Interviewer: The target is Immunity protein 10 from Pseudomonas. What chemical problem does its site pose?

Designer: It is a mixed surface. Strands present greasy side chains next to polar ones and glycines, while acidic residues sit among them and in the nearby loops. A binder has to cover the grease without burying charge unpaired. Every structure here is a model, and every effect on binding is a computed interface score, not an experimental result.

Interviewer: Here are the two chains, starting with the target: MDNKFTAICFNSSREEDALIVGFADSHDEPSEFIILQRSDEIDDQDEDLGQDTYYVEVGSPGVAGYGGLKKVEIFVDKVVFSFVEAYGWVQSLNSVQVNISSSVVESEEIFLALNDVFMGEVTLLRY
And this is the 64-residue starting binder: MLLQKLIEKFKGLPFLLRLLYIRLFRVIEEPPESGESRRTILEYYKKRFPSVYKDVVEFIKENN

Computed backbone of the complex, before any changes:
Amino acid sequence: MDNKFTAICFNSSREEDALIVGFADSHDEPSEFIILQRSDEIDDQDEDLGQDTYYVEVGSPGVAGYGGLKKVEIFVDKVVFSFVEAYGWVQSLNSVQVNISSSVVESEEIFLALNDVFMGEVTLLRY
Amino acid sequence: MLLQKLIEKFKGLPFLLRLLYIRLFRVIEEPPESGESRRTILEYYKKRFPSVYKDVVEFIKENN
Repeated sequence: MDNKFTAICFNSSREEDALIVGFADSHDEPSEFIILQRSDEIDDQDEDLGQDTYYVEVGSPGVAGYGGLKKVEIFVDKVVFSFVEAYGWVQSLNSVQVNISSSVVESEEIFLALNDVFMGEVTLLRY
Repeated sequence: MLLQKLIEKFKGLPFLLRLLYIRLFRVIEEPPESGESRRTILEYYKKRFPSVYKDVVEFIKENN
């Protein structure tokens, strides 16, 4: 399953105990989005459960979990998130393509935000 | 709809927080296909965003 949507919103901020990076198709009532997060506070139980990594939430098909990204490719006017096939929470999702204009956010800003979330755990490519 | 009331109630918050409120509301009221995904999302918000979780749950209680 390959999902595609156009984002008109991008933001990166630190809220409560987490860095949050989000792409959404609306400012007020988003129906399509992808949210990536990394918690600041990690304890031993988090490490034992494999929850000491980034968290991903996808609006369609409404799945979420820790890890699961194979690579992320950043283009001038889109970002493609590719998932590990047969990864637990990912189910049948193969990719999410986020079309986003450079007038909304520059690709450098996307790269820096995702790099901070992924901390080298996901192949992050910039074209 | 209840979602629009939620949006109005929390419209003063930063965009990413509002997105979390909206997402959590939908997970509770319009659950995802997978029960595993629903549980994962609820557990995540309870742990990492307890204020968001409390506010959304209380909002739903007060308007149902």

Interviewer: Trial 1 is Q4H, on the binder's first helix. What does it do?

Designer: The swap is predicted to leave binding about the same, so the starting design stays the current lead. Gln4 only grazes the target's Glu29, whereas His4 hydrogen-bonds to it. Perhaps one polar contact at the edge adds little.

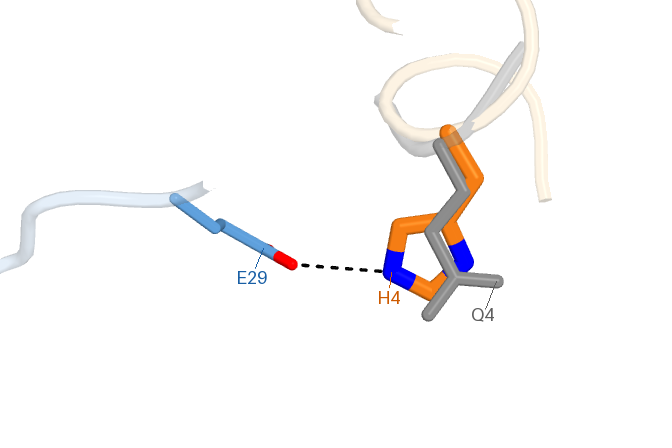
Q4H on the binder, with the target's Glu29. Only one of the repeated predictions is pictured each time, with dashes for its possible hydrogen bonds; the discussion ignores those that don't recur across predictions.

Interviewer: Trial 2 is K54N, on the last helix. Does losing that positive charge matter?

Designer: Hardly: the computed result is level, and the current lead stands. Neither Lys54 nor Asn54 holds a steady contact with the target, which probably explains the indifference. The binder's Phe49 picks up the target's Ala18, with no visible benefit.

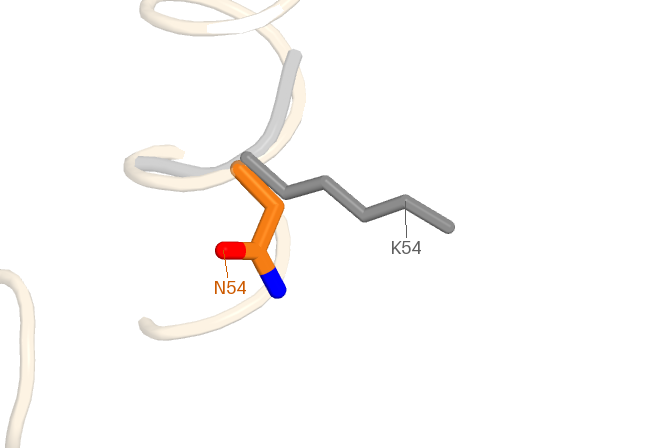
K54N on the binder, where no target residue is close enough to be drawn.

Interviewer: Trial 3 is F49H, in the loop before the last helix. What happens when that phenylalanine becomes histidine?

Designer: It is computed to be favorable, and F49H becomes part of the current lead. Phe49 lies against the target's Glu15, Glu16, Ile20 and Gln37. His49 keeps Ile20 and Gln37 and adds a hydrogen bond to Gln37. A polar ring likely suits this partly acidic, partly polar spot better than a purely greasy one.

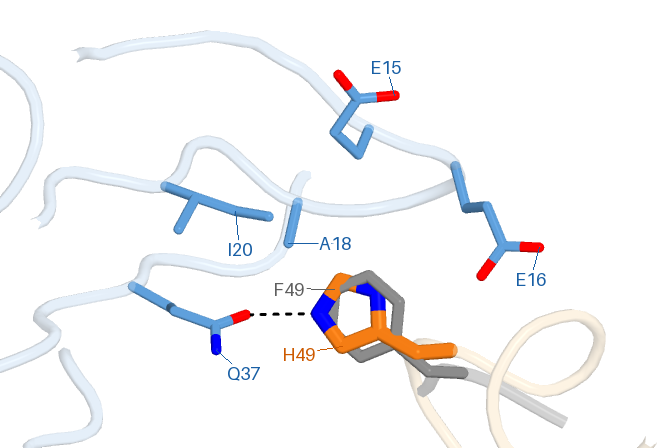
F49H on the binder, with the target's Glu15, Glu16, Ala18, Ile20 and Gln37.

Interviewer: Trial 4 joins V27A, late in the second helix, + S34D, in the following loop. How does the pair do?

Designer: The modelled interaction gets stronger, and both swaps are carried forward. Residue 27 has no steady target contact before or after, and Asp34 keeps Ser34's hydrogen bond to Gln91. Elsewhere, the binder's Leu20 gains Ile20 and Ile35, while Arg26 loses its salt bridge with Glu29. The contacts at the swapped positions don't explain the gain, and nothing separates the two contributions.

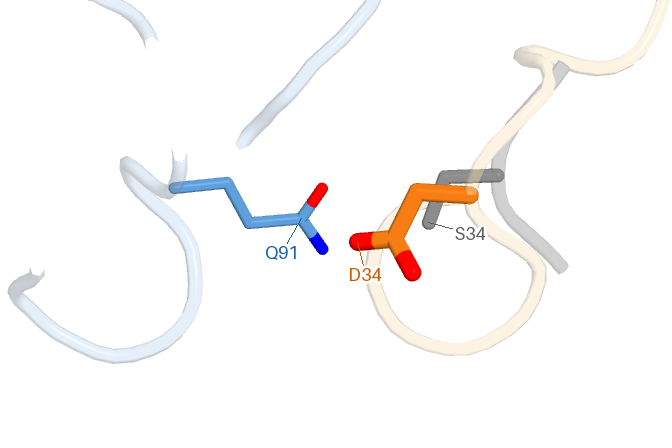
S34D on the binder, with the target's Gln91.

Interviewer: Trial 5 is L16K, in the middle of the second helix, + H49R. Could extra positive charge exploit the acids?

Designer: The pair is predicted to impair binding severely, so the current lead stays. Leu16 touches Asn11, Ser12, Ser13 and Ile20. Lys16 forms a salt bridge with Glu15 but gives up Ser12 and Ile20. Arg49 keeps Ile20 and Gln37 and hydrogen-bonds to Glu15's backbone. One plausible cost is a charged chain replacing a greasy one at 16, though the trial doesn't isolate it.

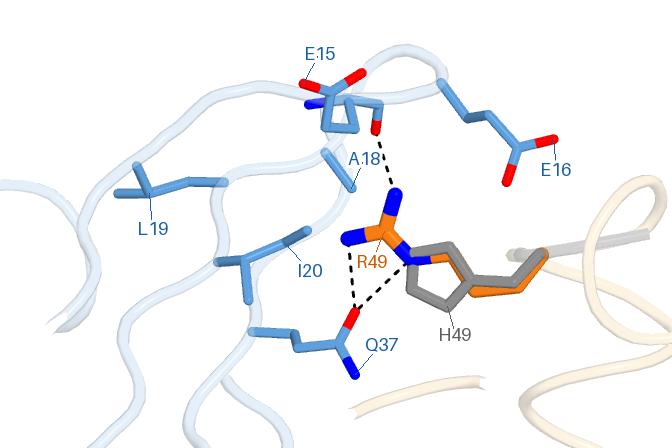
H49R on the binder, with target residues including Glu15, Glu16, Ile20 and Gln37.

Interviewer: Trial 6 is F15L + L19I, both on the second helix. These stay greasy; is that enough?

Designer: No, the modelled interaction gets much weaker, and the current lead is unchanged. Phe15 covers Cys9, Asn11 and Ala24; Leu15 keeps only Cys9 and adds His27. Ile19 holds Pro30 and Ile35 but loses Ala24 and Phe33. Arg23's salt bridge with Glu57 disappears too. The likely reason is lost greasy coverage, with the blame shared between the swaps.

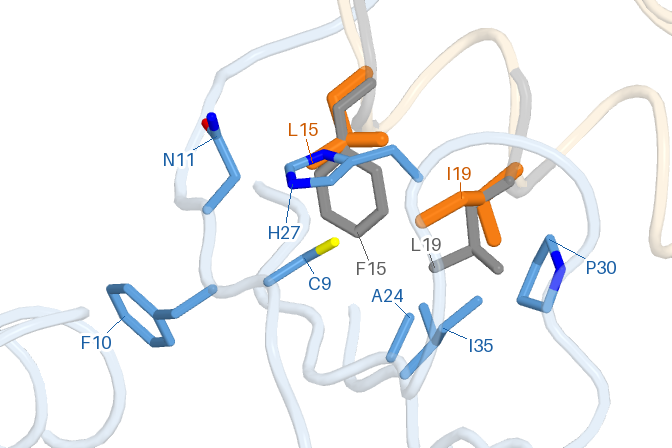
F15L + L19I on the binder, with target residues including Cys9, Asn11, Ala24, Pro30 and Ile35.

Interviewer: Trial 7 is L16F, + S51G at the start of the last helix. Does a larger greasy group help at 16?

Designer: The pair is computed to be very unfavorable, and the current lead holds. Phe16 keeps Asn11 and Ser13 and reaches Glu15, but loses Ser12 and Ile20. Ser51 hydrogen-bonds to Glu16 through both backbone and side chain; Gly51 loses both bonds. The ring may simply be too bulky for leucine's place, but this trial alone can't say which swap hurts.

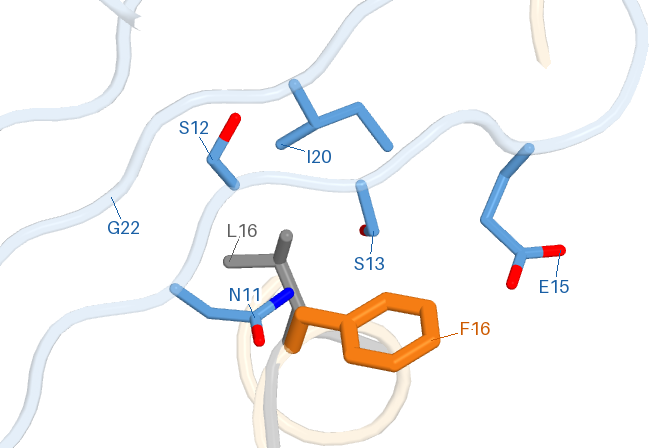
L16F on the binder, with target residues including Asn11, Ser12, Ser13, Glu15 and Ile20.

Interviewer: Trial 8 is L3M, near the start of the first helix. Anything?

Designer: Binding is predicted to be about the same, and the current lead remains. Residue 3 has no steady target contact with either side chain, which fits the flat result. Arg26's side chain shifts its hydrogen bond from Pro30's backbone to Ser31's and rests against Phe33, without a clear gain.

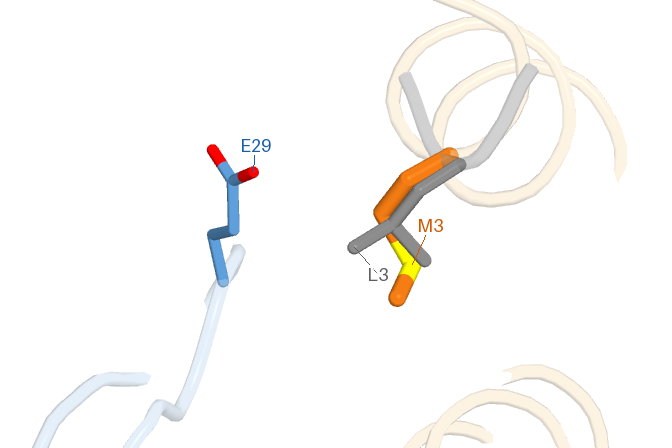
L3M on the binder, with the target's Glu29.

Interviewer: Trial 9 is P32T, in the loop after the second helix, + S51K. What do they do together?

Designer: Together they make no real difference to the computed binding, so the current lead stands. Pro32 touches Gly62, and Thr32 has no steady contact. Lys51 loses both of Ser51's hydrogen bonds to Glu16. Those contacts seem to be worth little, perhaps because they lie toward the edge.

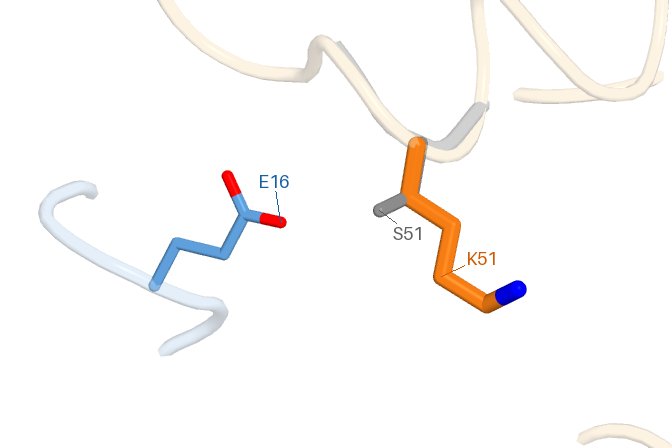
S51K on the binder, with the target's Glu16.

Interviewer: Trial 10 is L16S + Y45N, the second on the third helix. Can small polar groups serve here?

Designer: This combination is predicted to impair binding badly; the current lead is kept. Ser16 hydrogen-bonds to Asn11 and Ser13 and still touches Ile20, but it is smaller and less greasy. Tyr45 both hydrogen-bonds to Glu57 and lies against it, while Asn45 has no steady contact. Lost side-chain bulk is a reasonable suspect, shared across both positions.

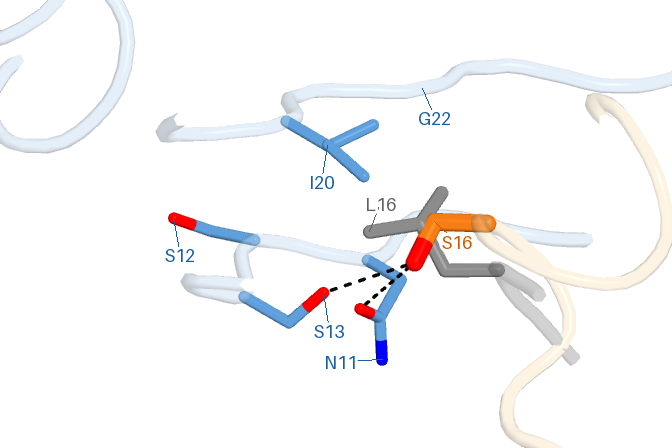
L16S on the binder, with target residues including Asn11, Ser12, Ser13 and Ile20.

Interviewer: Trial 11 is S51K by itself. What does it show?

Designer: Alone, it scores level with the current lead, which stays. Both hydrogen bonds to Glu16 go, and Leu20 loses Ile20, yet the prediction hardly moves. Lysine's positive charge near an acid may offset some of that loss. The result also suggests that P32T cost little in trial 9.

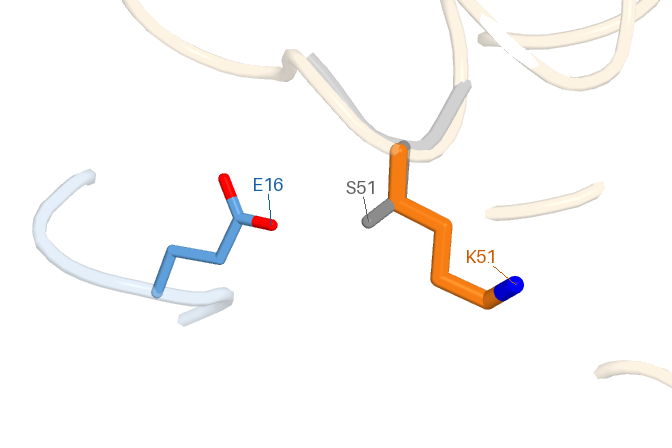
S51K alone on the binder, with the target's Glu16.

Interviewer: Trial 12 is I7F, on the first helix, + Y45H. Is histidine a fair stand-in for that tyrosine?

Designer: Not in this pairing: the modelled interaction gets far weaker, and the current lead survives. Phe7 rests on Glu29 just as Ile7 does. His45 loses tyrosine's hydrogen bond and most of its contact with Glu57. The smaller ring at 45 is the likelier cause, though I7F is never tested alone.

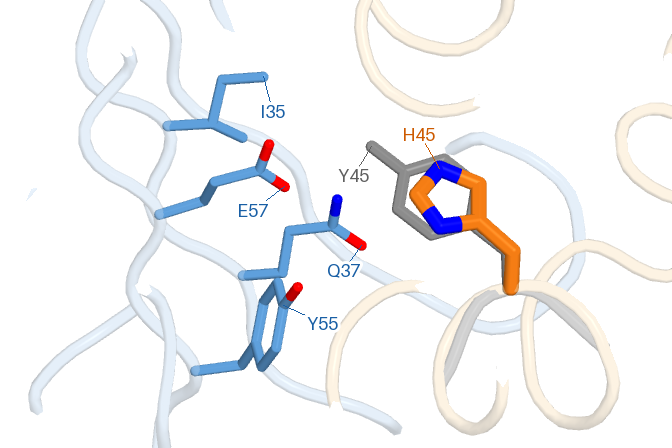
Y45H on the binder, with the target's Ile35, Gln37, Tyr55 and Glu57.

Interviewer: Trial 13 is I41Y + K47Q, both on the third helix. Tyrosine could reach further; does it pay?

Designer: The pair is computed to be strongly unfavorable, so the current lead doesn't change. Tyr41 actually gains contacts, adding Glu57 and Val63 to Ala64, plus hydrogen bonds to the backbone of Gly62 and Val63. Gln47, however, is neutral: it keeps a hydrogen bond to Asp46 but loses the salt bridges with Asp43 and Asp46. That lost charge pairing may weigh heavily, but the swaps aren't separated.

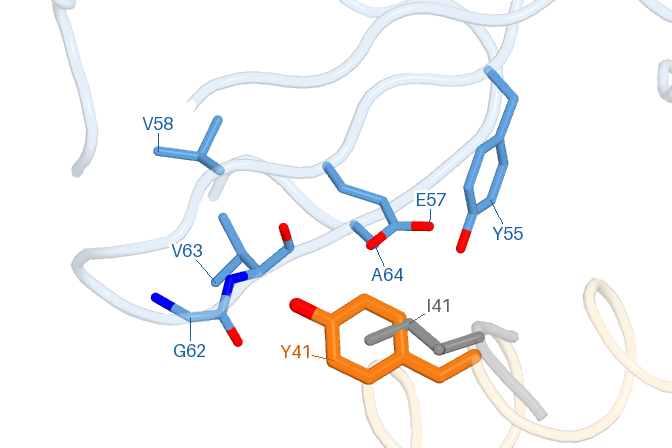
I41Y on the binder, with target residues including Tyr55, Glu57, Gly62, Val63 and Ala64.

Interviewer: Trial 14 is P32T + I41T. What does a small polar group do at 41?

Designer: The pair is predicted to improve binding, and both swaps enter the current lead. Thr41 trades Ile41's contact with Ala64 for a hydrogen bond to Tyr55. Thr32 gives up Gly62, which the binder's Glu33 now touches. A polar side chain beside Tyr55 is a plausible source of the gain, especially as P32T looked neutral earlier, but I41T isn't tested alone.

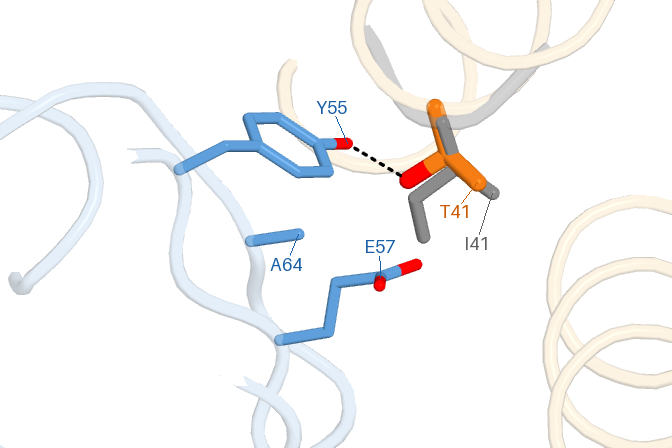
I41T on the binder, with the target's Tyr55, Glu57 and Ala64.

Interviewer: Trial 15 is Y45H + H49N. How do these two fare?

Designer: They are predicted to impair binding by a large margin, leaving the current lead in place. His45 keeps the hydrogen bond to Glu57 but not the broader contact. Asn49 keeps Gln37 and loses Glu15, Glu16 and Ile20. Both new side chains are smaller, which probably costs coverage; the share of each is unknown.

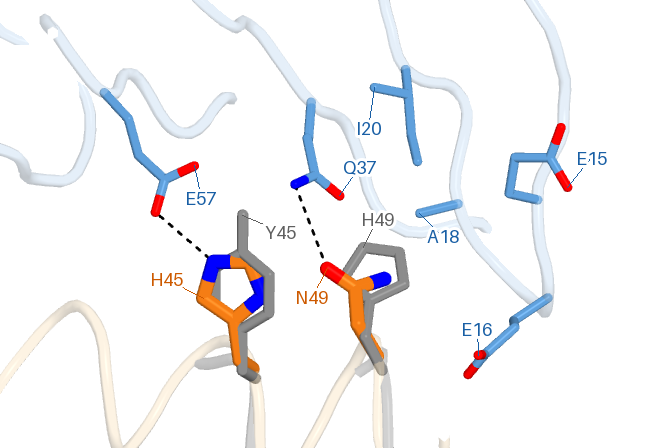
Y45H + H49N on the binder, with target residues including Glu15, Glu16, Ile20, Gln37 and Glu57.

Interviewer: Trial 16 is Y44F, on the third helix, removing just a hydroxyl. Is it missed?

Designer: Apparently not: the computed binding is about the same, and the current lead stays. Phe44 loses the hydrogen bond to Gln37 but still lies against Gln37, Tyr55 and Tyr66. The aromatic ring probably does most of the work here.

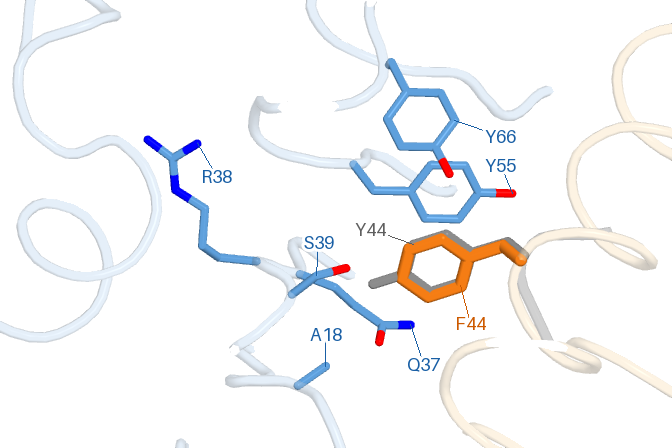
Y44F on the binder, with target residues including Gln37, Tyr55 and Tyr66.

Interviewer: Trial 17 is S37M, at the start of the third helix, + H49N. Does a longer greasy chain help at 37?

Designer: The modelled interaction gets much weaker with this pair, and the current lead is retained. Met37 keeps Val63 and gains Trp89, but loses Ala64 and the hydrogen bond to its backbone. Asn49 again loses Glu15, Glu16 and Ile20. Methionine can't replace serine's hydrogen bond, a likely cost, but H49N clouds the verdict.

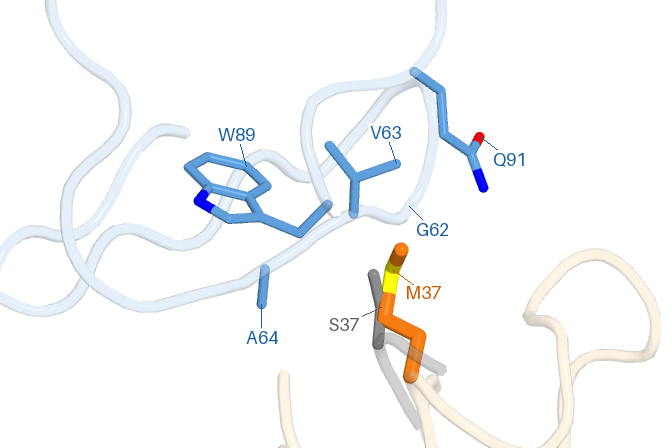
S37M on the binder, with target residues including Val63, Ala64, Trp89 and Gln91.

Interviewer: Trial 18 is Q4A + L16F. What does phenylalanine do at 16 in this company?

Designer: The pair is computed to be unfavorable, plainly though less drastically than L16F + S51G, and the current lead stands. Ala4 loses only a glancing contact with Glu29. Phe16 again gives up Ser12 and Ile20 for Glu15. Since residue 4 has so little to lose, phenylalanine's bulk at 16 is the stronger suspect.

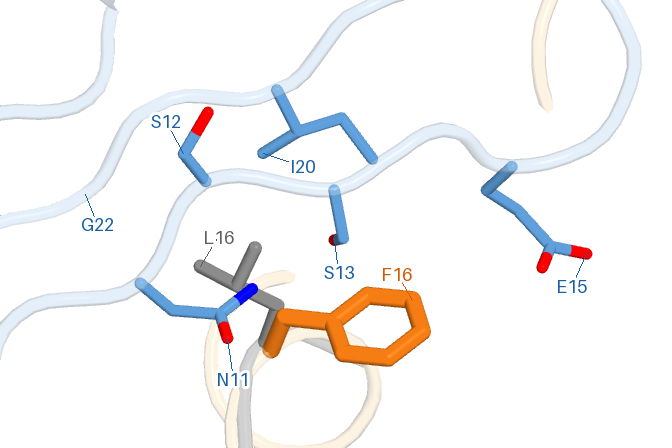
L16F on the binder in the Q4A + L16F pair, with target residues including Asn11, Ser12, Ser13, Glu15 and Ile20.

Interviewer: So which design finishes best?

Designer: The one from trial 14, carrying F49H, V27A, S34D, P32T and I41T. Its predicted binding is far better than the starting design's, and its sequence is: MLLQKLIEKFKGLPFLLRLLYIRLFRAIEEPTEDGESRRTTLEYYKKRHPSVYKDVVEFIKENN

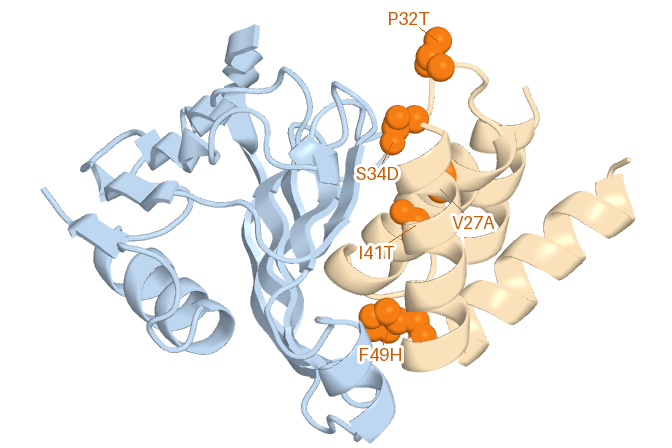
The whole final complex, with the target in pale blue, the binder in pale orange and the side chains that differ from the start as orange spheres.

Interviewer: What, then, does this target want from a binder?

Designer: The predictions favor a greasy second helix. Leu16 looks best left alone: lysine, serine and phenylalanine all appear in weakened pairs. Phe15 and Leu19 also seem worth keeping, though they were only changed together.

On the third helix, Tyr45 should stay an aromatic that both covers Glu57 and hydrogen-bonds to it; every pair replacing it does badly. Position 44 needs the ring more than the hydroxyl. Position 41 seems to prefer a small polar threonine near Tyr55. Lys47, facing Asp43 and Asp46, and Ser37, at Ala64's backbone, are sensible to keep, with less certainty.

In the loop, histidine at 49 beats phenylalanine directly, while arginine and asparagine appear only in losing pairs. Positions 3, 4, 51 and 54 tolerate the single swaps tried, so they offer freedom rather than leverage. Avoid trading greasy coverage for an isolated polar contact, and don't assume that more contacts mean stronger predicted binding.